# Reading side-chain changes in a minibinder for a barstar domain

The target is a barstar (barnase inhibitor) domain-containing protein from Bacillota.

Target sequence: MSEEIKNIIQYITNKDLVSIKMKLKSNDKIHIVELDGTYIKSWEDYICEIQNRFKFPTSCLDSVDRYLDWMRDLEWLDKEEFVLIINHFNDFCNDNPKIKEEIISDYENVILPFWQDEVKNVVVDGKAKHFLVYLVG

Starting binder: MRFFSDPEIRRYIEILYDEPELFAEFDVLEDFLREALREAVRRGASKIEIRRLYLRAYFLAKEYGHSEEDLDRIRALYKAV

Folding the sequences together gives this model.
């Protein structure tokens, strides 16, 4: 019997992050992506980082649908859990709050629910996986 | 890993992303996916390409509000590959 998975976005402090990272670094079956919000100002900045850090097979700069589909696939990573950390979240896309809101909304409403539940129906023999998002302020 | 090098397979994938309105009718989507998957297998497409065709078609069907039975049919096409 697998444990019930809850994939949520958590707003945390730098102190909390230290503790979390200590736990995460001990498990090589977790794929960790850590972004620095001070260097991400636009959709293009975000997508360039995401496609590189999640190792997307193709570019998705020109398509939100391609991005969302890749984020709901990730098979090439061969990992059991996924973690996204956005450092300096107050600075993340700060001059473009609509893009910031859309990125977060897509995690909350599309990506995280897929990995929590929907994947079991979409993927043959699919299993729910943790996808954790930490927004560090 | 192959990065969508076959132009015919790439064309199938691009149509699913770039012309989604063609697939508002489920029968059109189902026929398209069946042909795309058959052609992908025949041409030796990678697992990533085949999975991309399937996942995009599945998410399109869901976005259009097609029934659970329709979604099961999409999944069955993928399973047969």

All structures and binding outcomes here were predicted by computation, and none was measured.

## Round 1: R56L

The binder's Arg56, in helix 4, formed a salt bridge with the target's Asp65. With leucine there, the design was far less likely to bind, by the model. No reliable complex emerged, perhaps because leucine cannot pair with a carboxylate.

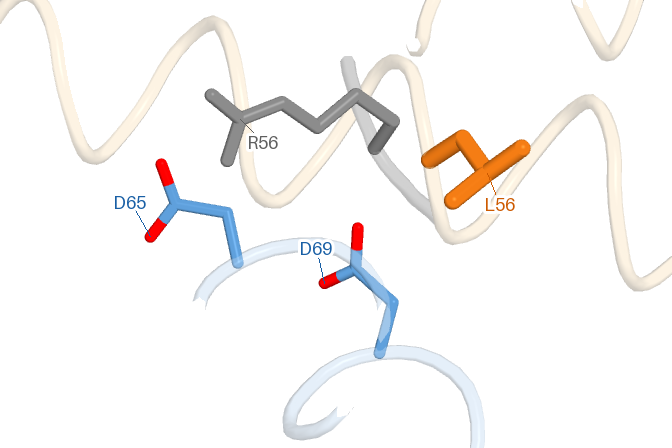
R56L near the target's Asp65 and Asp69, with the old side chain gray, the new one orange and target residues blue. Only one of the repeated predictions is pictured each time, with dashes for its possible hydrogen bonds; only those that persist from model to model count as bonds in the text.

## Round 2: K79R

Lys79, in binder helix 5, rested against the target's Val124. Arginine left the predicted chance of binding about the same, and the starting design remained the current lead. The Val124 contact persisted, suggesting that either long side chain serves, and a new salt bridge from binder Lys47 to target Glu75 brought no evident benefit.

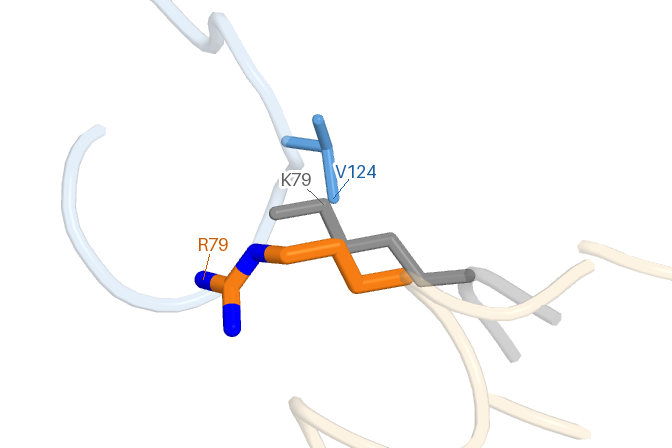
K79R beside the target's Val124.

## Round 3: F3E

Phe3, in the binder's N-terminal loop, lay against the target's Pro57. The glutamate variant was far more likely to bind, by the model, and became the current lead. Glu3 only grazed target Thr58, so contacts do not explain the gain. A mostly exposed position may simply suit a polar residue.

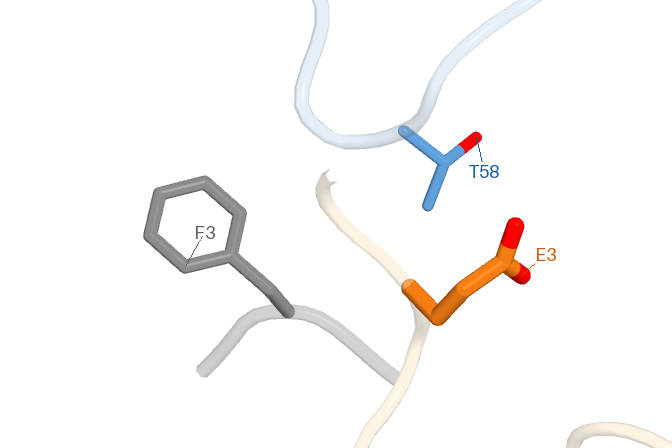
F3E near the target's Thr58, with the old binder overlaid on the new pose.

## Round 4: E63G

Glu63, in binder helix 4, sat close to the target's Asp65, which is also negative. Glycine made binding more likely, by the model, and was carried forward alongside F3E. Gly63 made no lasting target contact, while binder Arg51 gained packing against target Asp73. Relief of charge repulsion is the probable explanation.

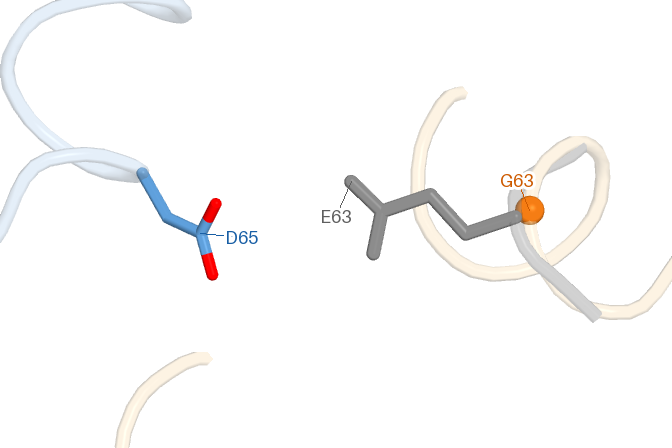
E63G near the target's Asp65.

## Round 5: E3P

In the current lead, binder Glu3 brushed the target's Thr58 and Ser59. The model judged the proline variant less likely to bind. Pro3 had no consistent partner, and target Ser59 lost both its contact with binder Met1 and its backbone hydrogen bond with binder Arg2. Proline's restricted backbone may have bent the loop away.

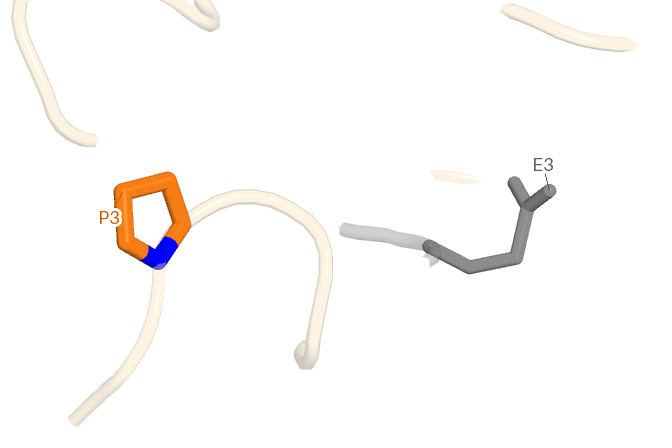
E3P, with the old binder overlaid on the new pose and no target residue near enough to draw.

## Round 6: I48Y

Ile48, in binder helix 4, nestled against the target's Pro57 and Trp70. Tyrosine made predicted binding far less likely. It touched the same residues, but binder Arg2 switched its backbone hydrogen bond from target Ser59 to Pro57. The larger ring may have crowded this hydrophobic patch and displaced the loop.

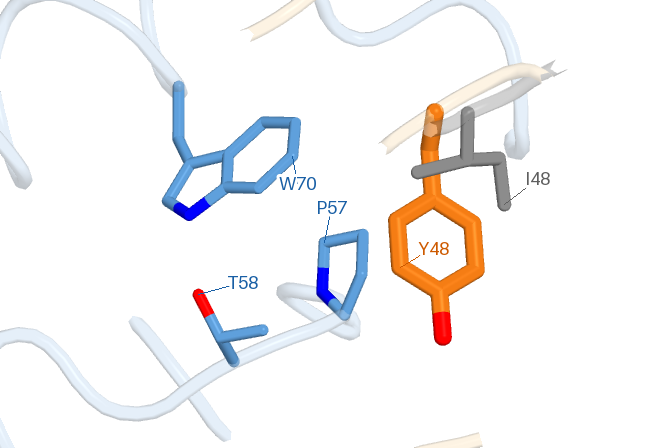
I48Y with the target's Pro57, Thr58 and Trp70.

## Round 7: Y78M

The binder's Tyr78, in helix 5, leaned on the target's Val124. With methionine, binding was about as likely as before, by the model, and the mutation was not kept. Met78 reached the same valine, so nonpolar contact here apparently needs no aromatic ring.

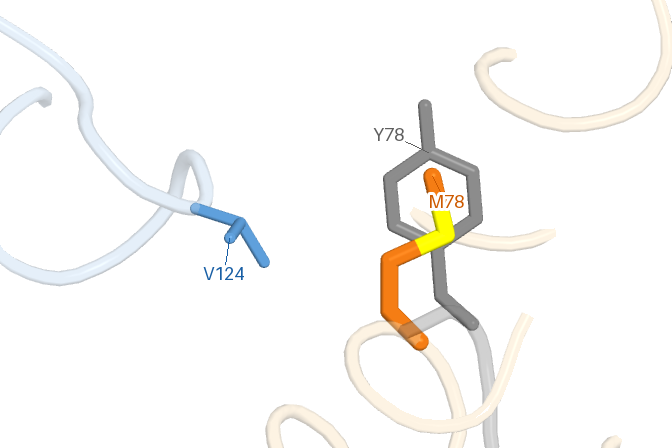
Y78M beside the target's Val124.

## Round 8: Y17E

Tyr17, in binder helix 1, lay across the target's Asp65, Arg66 and Asp69, hydrogen bonding to Asp69. Glutamate left the design far less likely to bind, by the model.

Glu17 formed a salt bridge with Arg66, but binder Asp18 lost its own. Binder Arg52 came near the like-charged Arg66, and the Arg2 bond to target Ser59 disappeared. A relocated salt bridge probably could not repay the loss of the ring, especially with aspartates nearby.

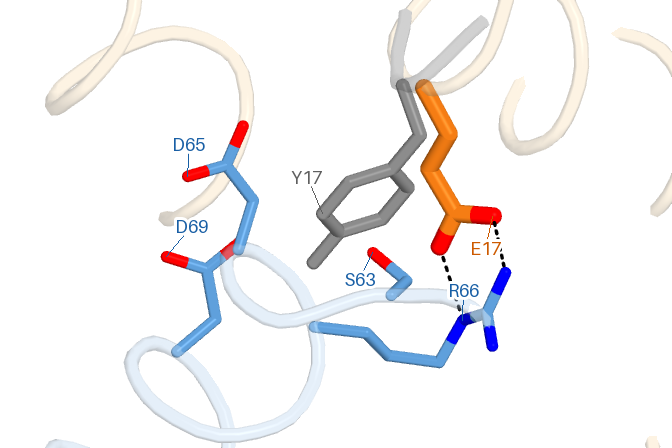
Y17E among the target's Ser63, Asp65, Arg66 and Asp69.

## Round 9: R52I

Arg52, in binder helix 4, touched the target's Trp70 and Asp69, hydrogen bonded to the Asp69 backbone, and formed salt bridges with Asp69 and Asp73. The isoleucine variant was predicted to be less likely to bind. Ile52 retained only Trp70, and binder Arg2 lost its bond to target Ser59. A branched, wholly nonpolar side chain may fit poorly beside these aspartates.

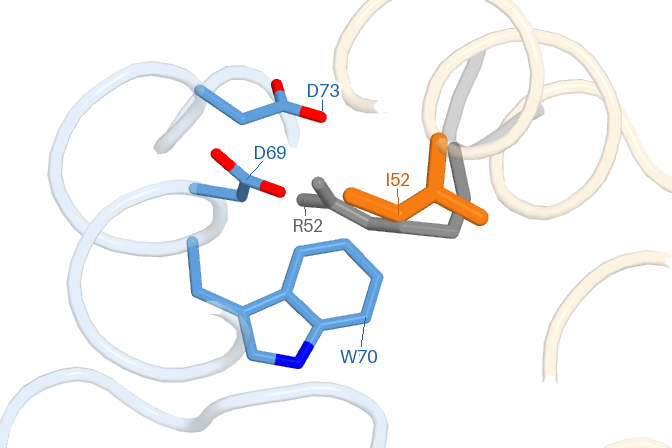
R52I with the target's Asp69, Trp70 and Asp73.

## Round 10: F59K

Phe59, in binder helix 4, fitted against the target's Arg72, Phe114 and Val122. Lysine made binding far less likely, by the model. The binder could not be placed with confidence, plausibly because a charge had replaced a ring in a largely nonpolar site bordered by arginine.

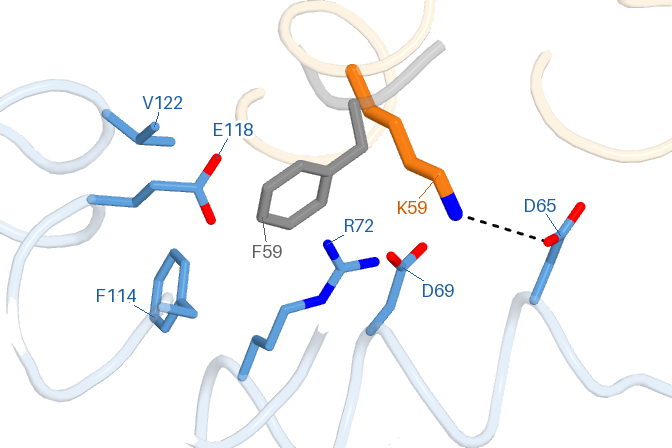
F59K with nearby target residues, including Arg72, Phe114 and Val122.

## Round 11: F4R

The binder's loop residue Phe4 sat against the target's Thr58 and Trp70. By the model, the arginine variant was far less likely to bind. Arg4 found no stable partner, binder Met1 and Arg2 let go of target Ser59, and binder Phe59 left target Val122. The ring at position 4 seems to anchor the N-terminal loop.

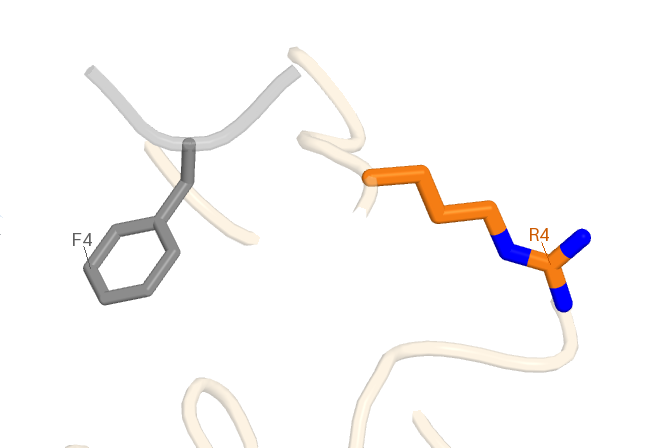
F4R, with the old binder overlaid on the new pose and no target residue within drawing range.

## Round 12: R51S

Arg51, in binder helix 4, lay along the target's Asp73 and Glu75 and formed salt bridges with both. Serine cut the predicted likelihood of binding sharply.

Ser51 managed only a hydrogen bond to Asp73. Binder Arg52 approached target Arg66, while binder Arg2 lost target Ser59 and binder Phe59 lost target Val122. This acidic patch appears to need both reach and positive charge.

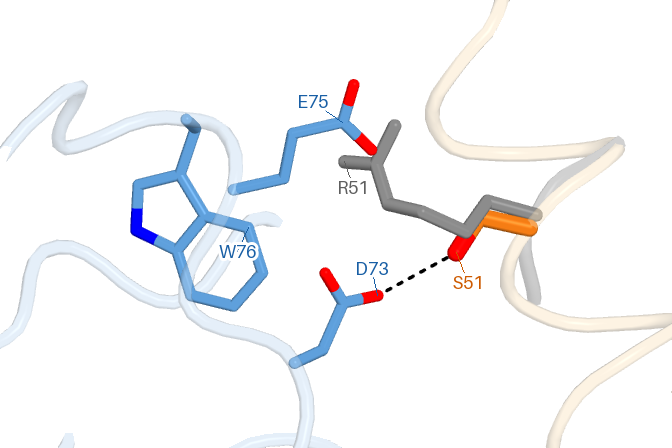
R51S near the target's Asp73, Glu75 and Trp76.

## Round 13: M1L

Met1, at the tip of the binder's loop, touched the target's Gln51 and Ser59. With leucine, the design was less likely to bind, by the model. Leu1 kept only Ser59, perhaps because it is shorter and less flexible than methionine.

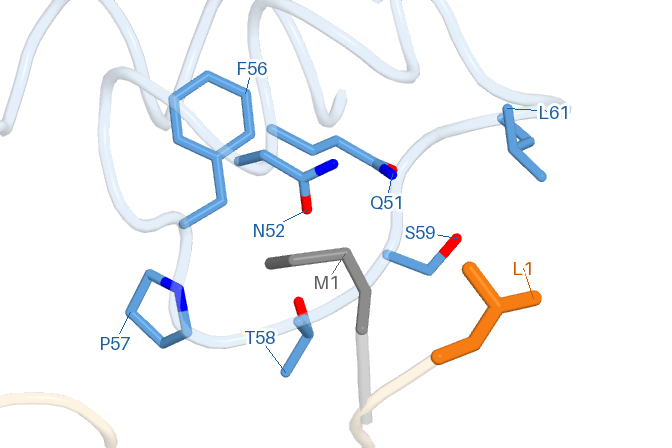
M1L with surrounding target residues, including Gln51, Ser59 and Leu61.

## Round 14: Y58F

Tyr58, in binder helix 4, pressed against the target's Val122. Removing its hydroxyl made binding less likely, by the model. Phe58 still met Val122, although binder Arg51 lost its salt bridge with target Glu75. The local contacts do not show why the hydroxyl mattered.

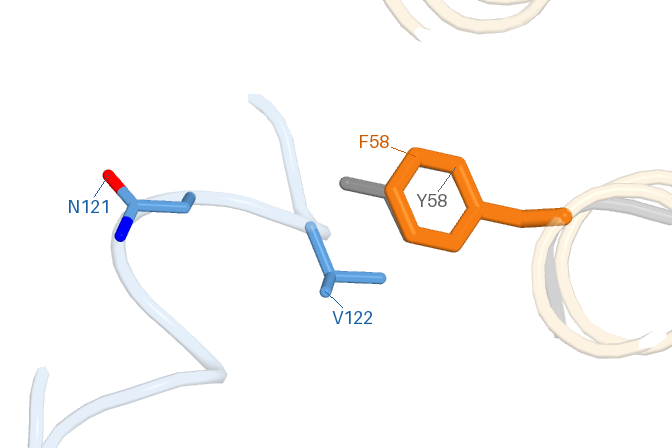
Y58F beside the target's Asn121 and Val122.

## Round 15: R52H

Binder Arg52 still touched the target's Trp70 and held salt bridges with Asp69 and Asp73. The histidine variant was more likely to bind, by the model, and became the current lead.

His52 contacted only Trp70. Elsewhere, binder Phe4 gained target Pro57 and binder Arg51 gained target Val123, while binder Phe59 lost target Val122. Isoleucine had also given up the salt bridges, so their loss alone cannot explain either result. A flat, polar ring may better suit a tryptophan flanked by acids.

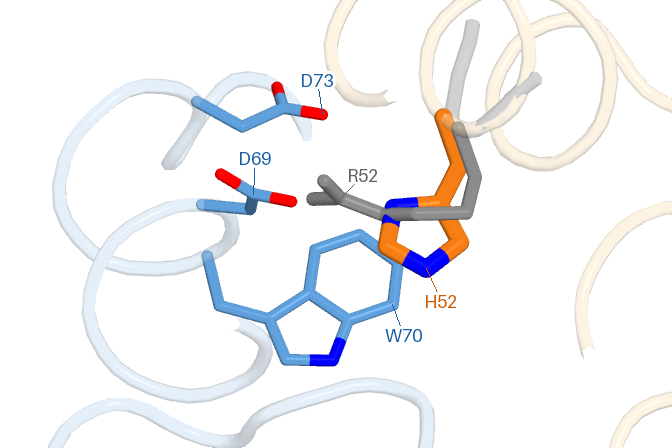
R52H with the target's Asp69, Trp70 and Asp73.

## Round 16: R51H

Binder Arg51 now touched the target's Asp73, Glu75 and Val123, with a salt bridge to Asp73. Histidine at this position lowered the predicted chance of binding. His51 retained only Val123, and binder Phe4 lost target Pro57. Like serine, the shorter, mostly neutral histidine probably could not replace arginine's charge pairing.

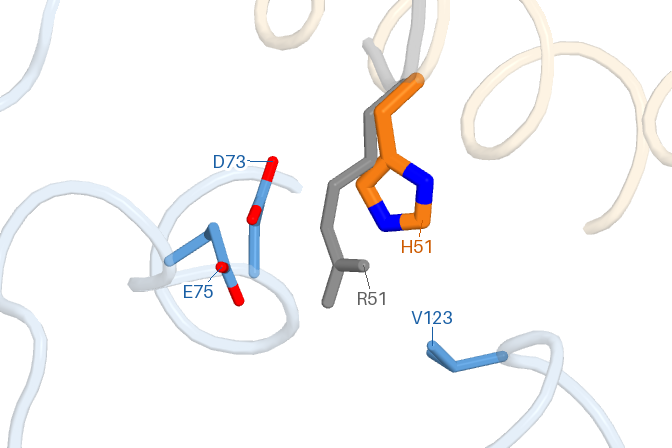
R51H with the target's Asp73, Glu75 and Val123.

## Round 17: R56A

The binder's Arg56 remained in its salt bridge with the target's Asp65. Alanine made the design far less likely to bind, by the model.

Ala56 merely skimmed target Asp69. Binder Ile48 traded target Pro57 for Trp76, binder Phe59 gained Asp69, and binder Met1 and Arg2 released target Ser59. Together with the leucine result, this suggests that the salt bridge helps hold the whole binder in position.

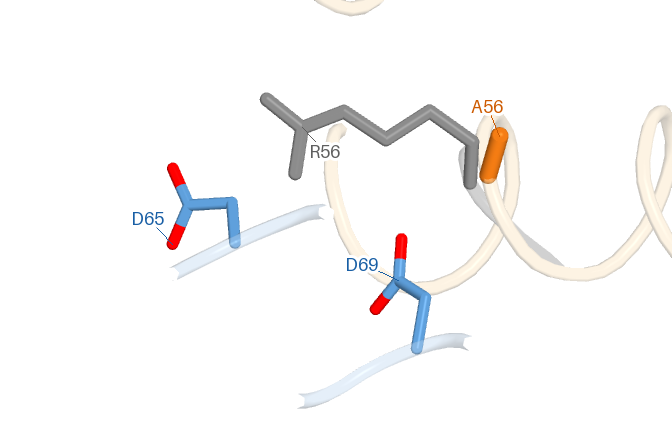
R56A near the target's Asp65 and Asp69.

## What the predictions favor

The best design came from round 15 and carried F3E, E63G and R52H. By the model, it was far more likely to bind than the starting design, and its interface was predicted with confidence.

Final binder: MREFSDPEIRRYIEILYDEPELFAEFDVLEDFLREALREAVRRGASKIEIRHLYLRAYFLAKGYGHSEEDLDRIRALYKAV

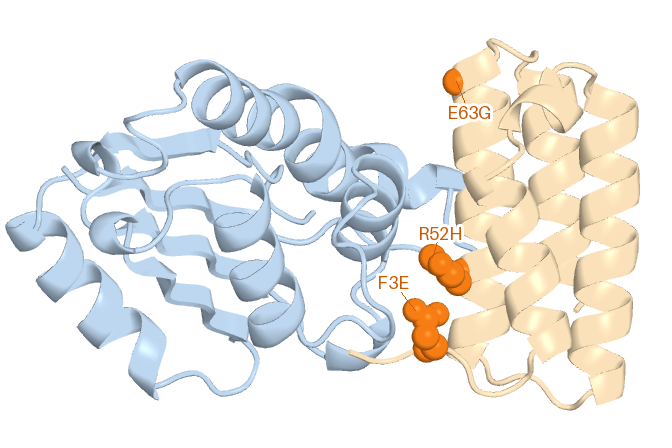
The final complex, with the target pale blue, the binder pale orange and side chains that differ from the start as orange spheres.

The predictions favor a binder whose helix 4 offers long, positive side chains to the target's acids, with Arg56 facing Asp65 and Arg51 facing Asp73 and Glu75. They also favor well-fitted packing: binder Phe4 and Ile48 at target Pro57 and Trp70, Phe59 at target Arg72 and Phe114, and Tyr17 across target Asp65, Arg66 and Asp69.

Among the residues tried, the model preferred histidine at binder position 52, tyrosine at 58, methionine at 1 and glutamate at 3. Positions 78 and 79 tolerated other long side chains against target Val124.

The changes to avoid, on these predictions, are replacing the aromatic rings at binder positions 4, 17 and 59 with charges, giving up arginine at 51 or 56, adding bulk at 48, putting proline at 3, and placing an acid at 63 beside the target's Asp65.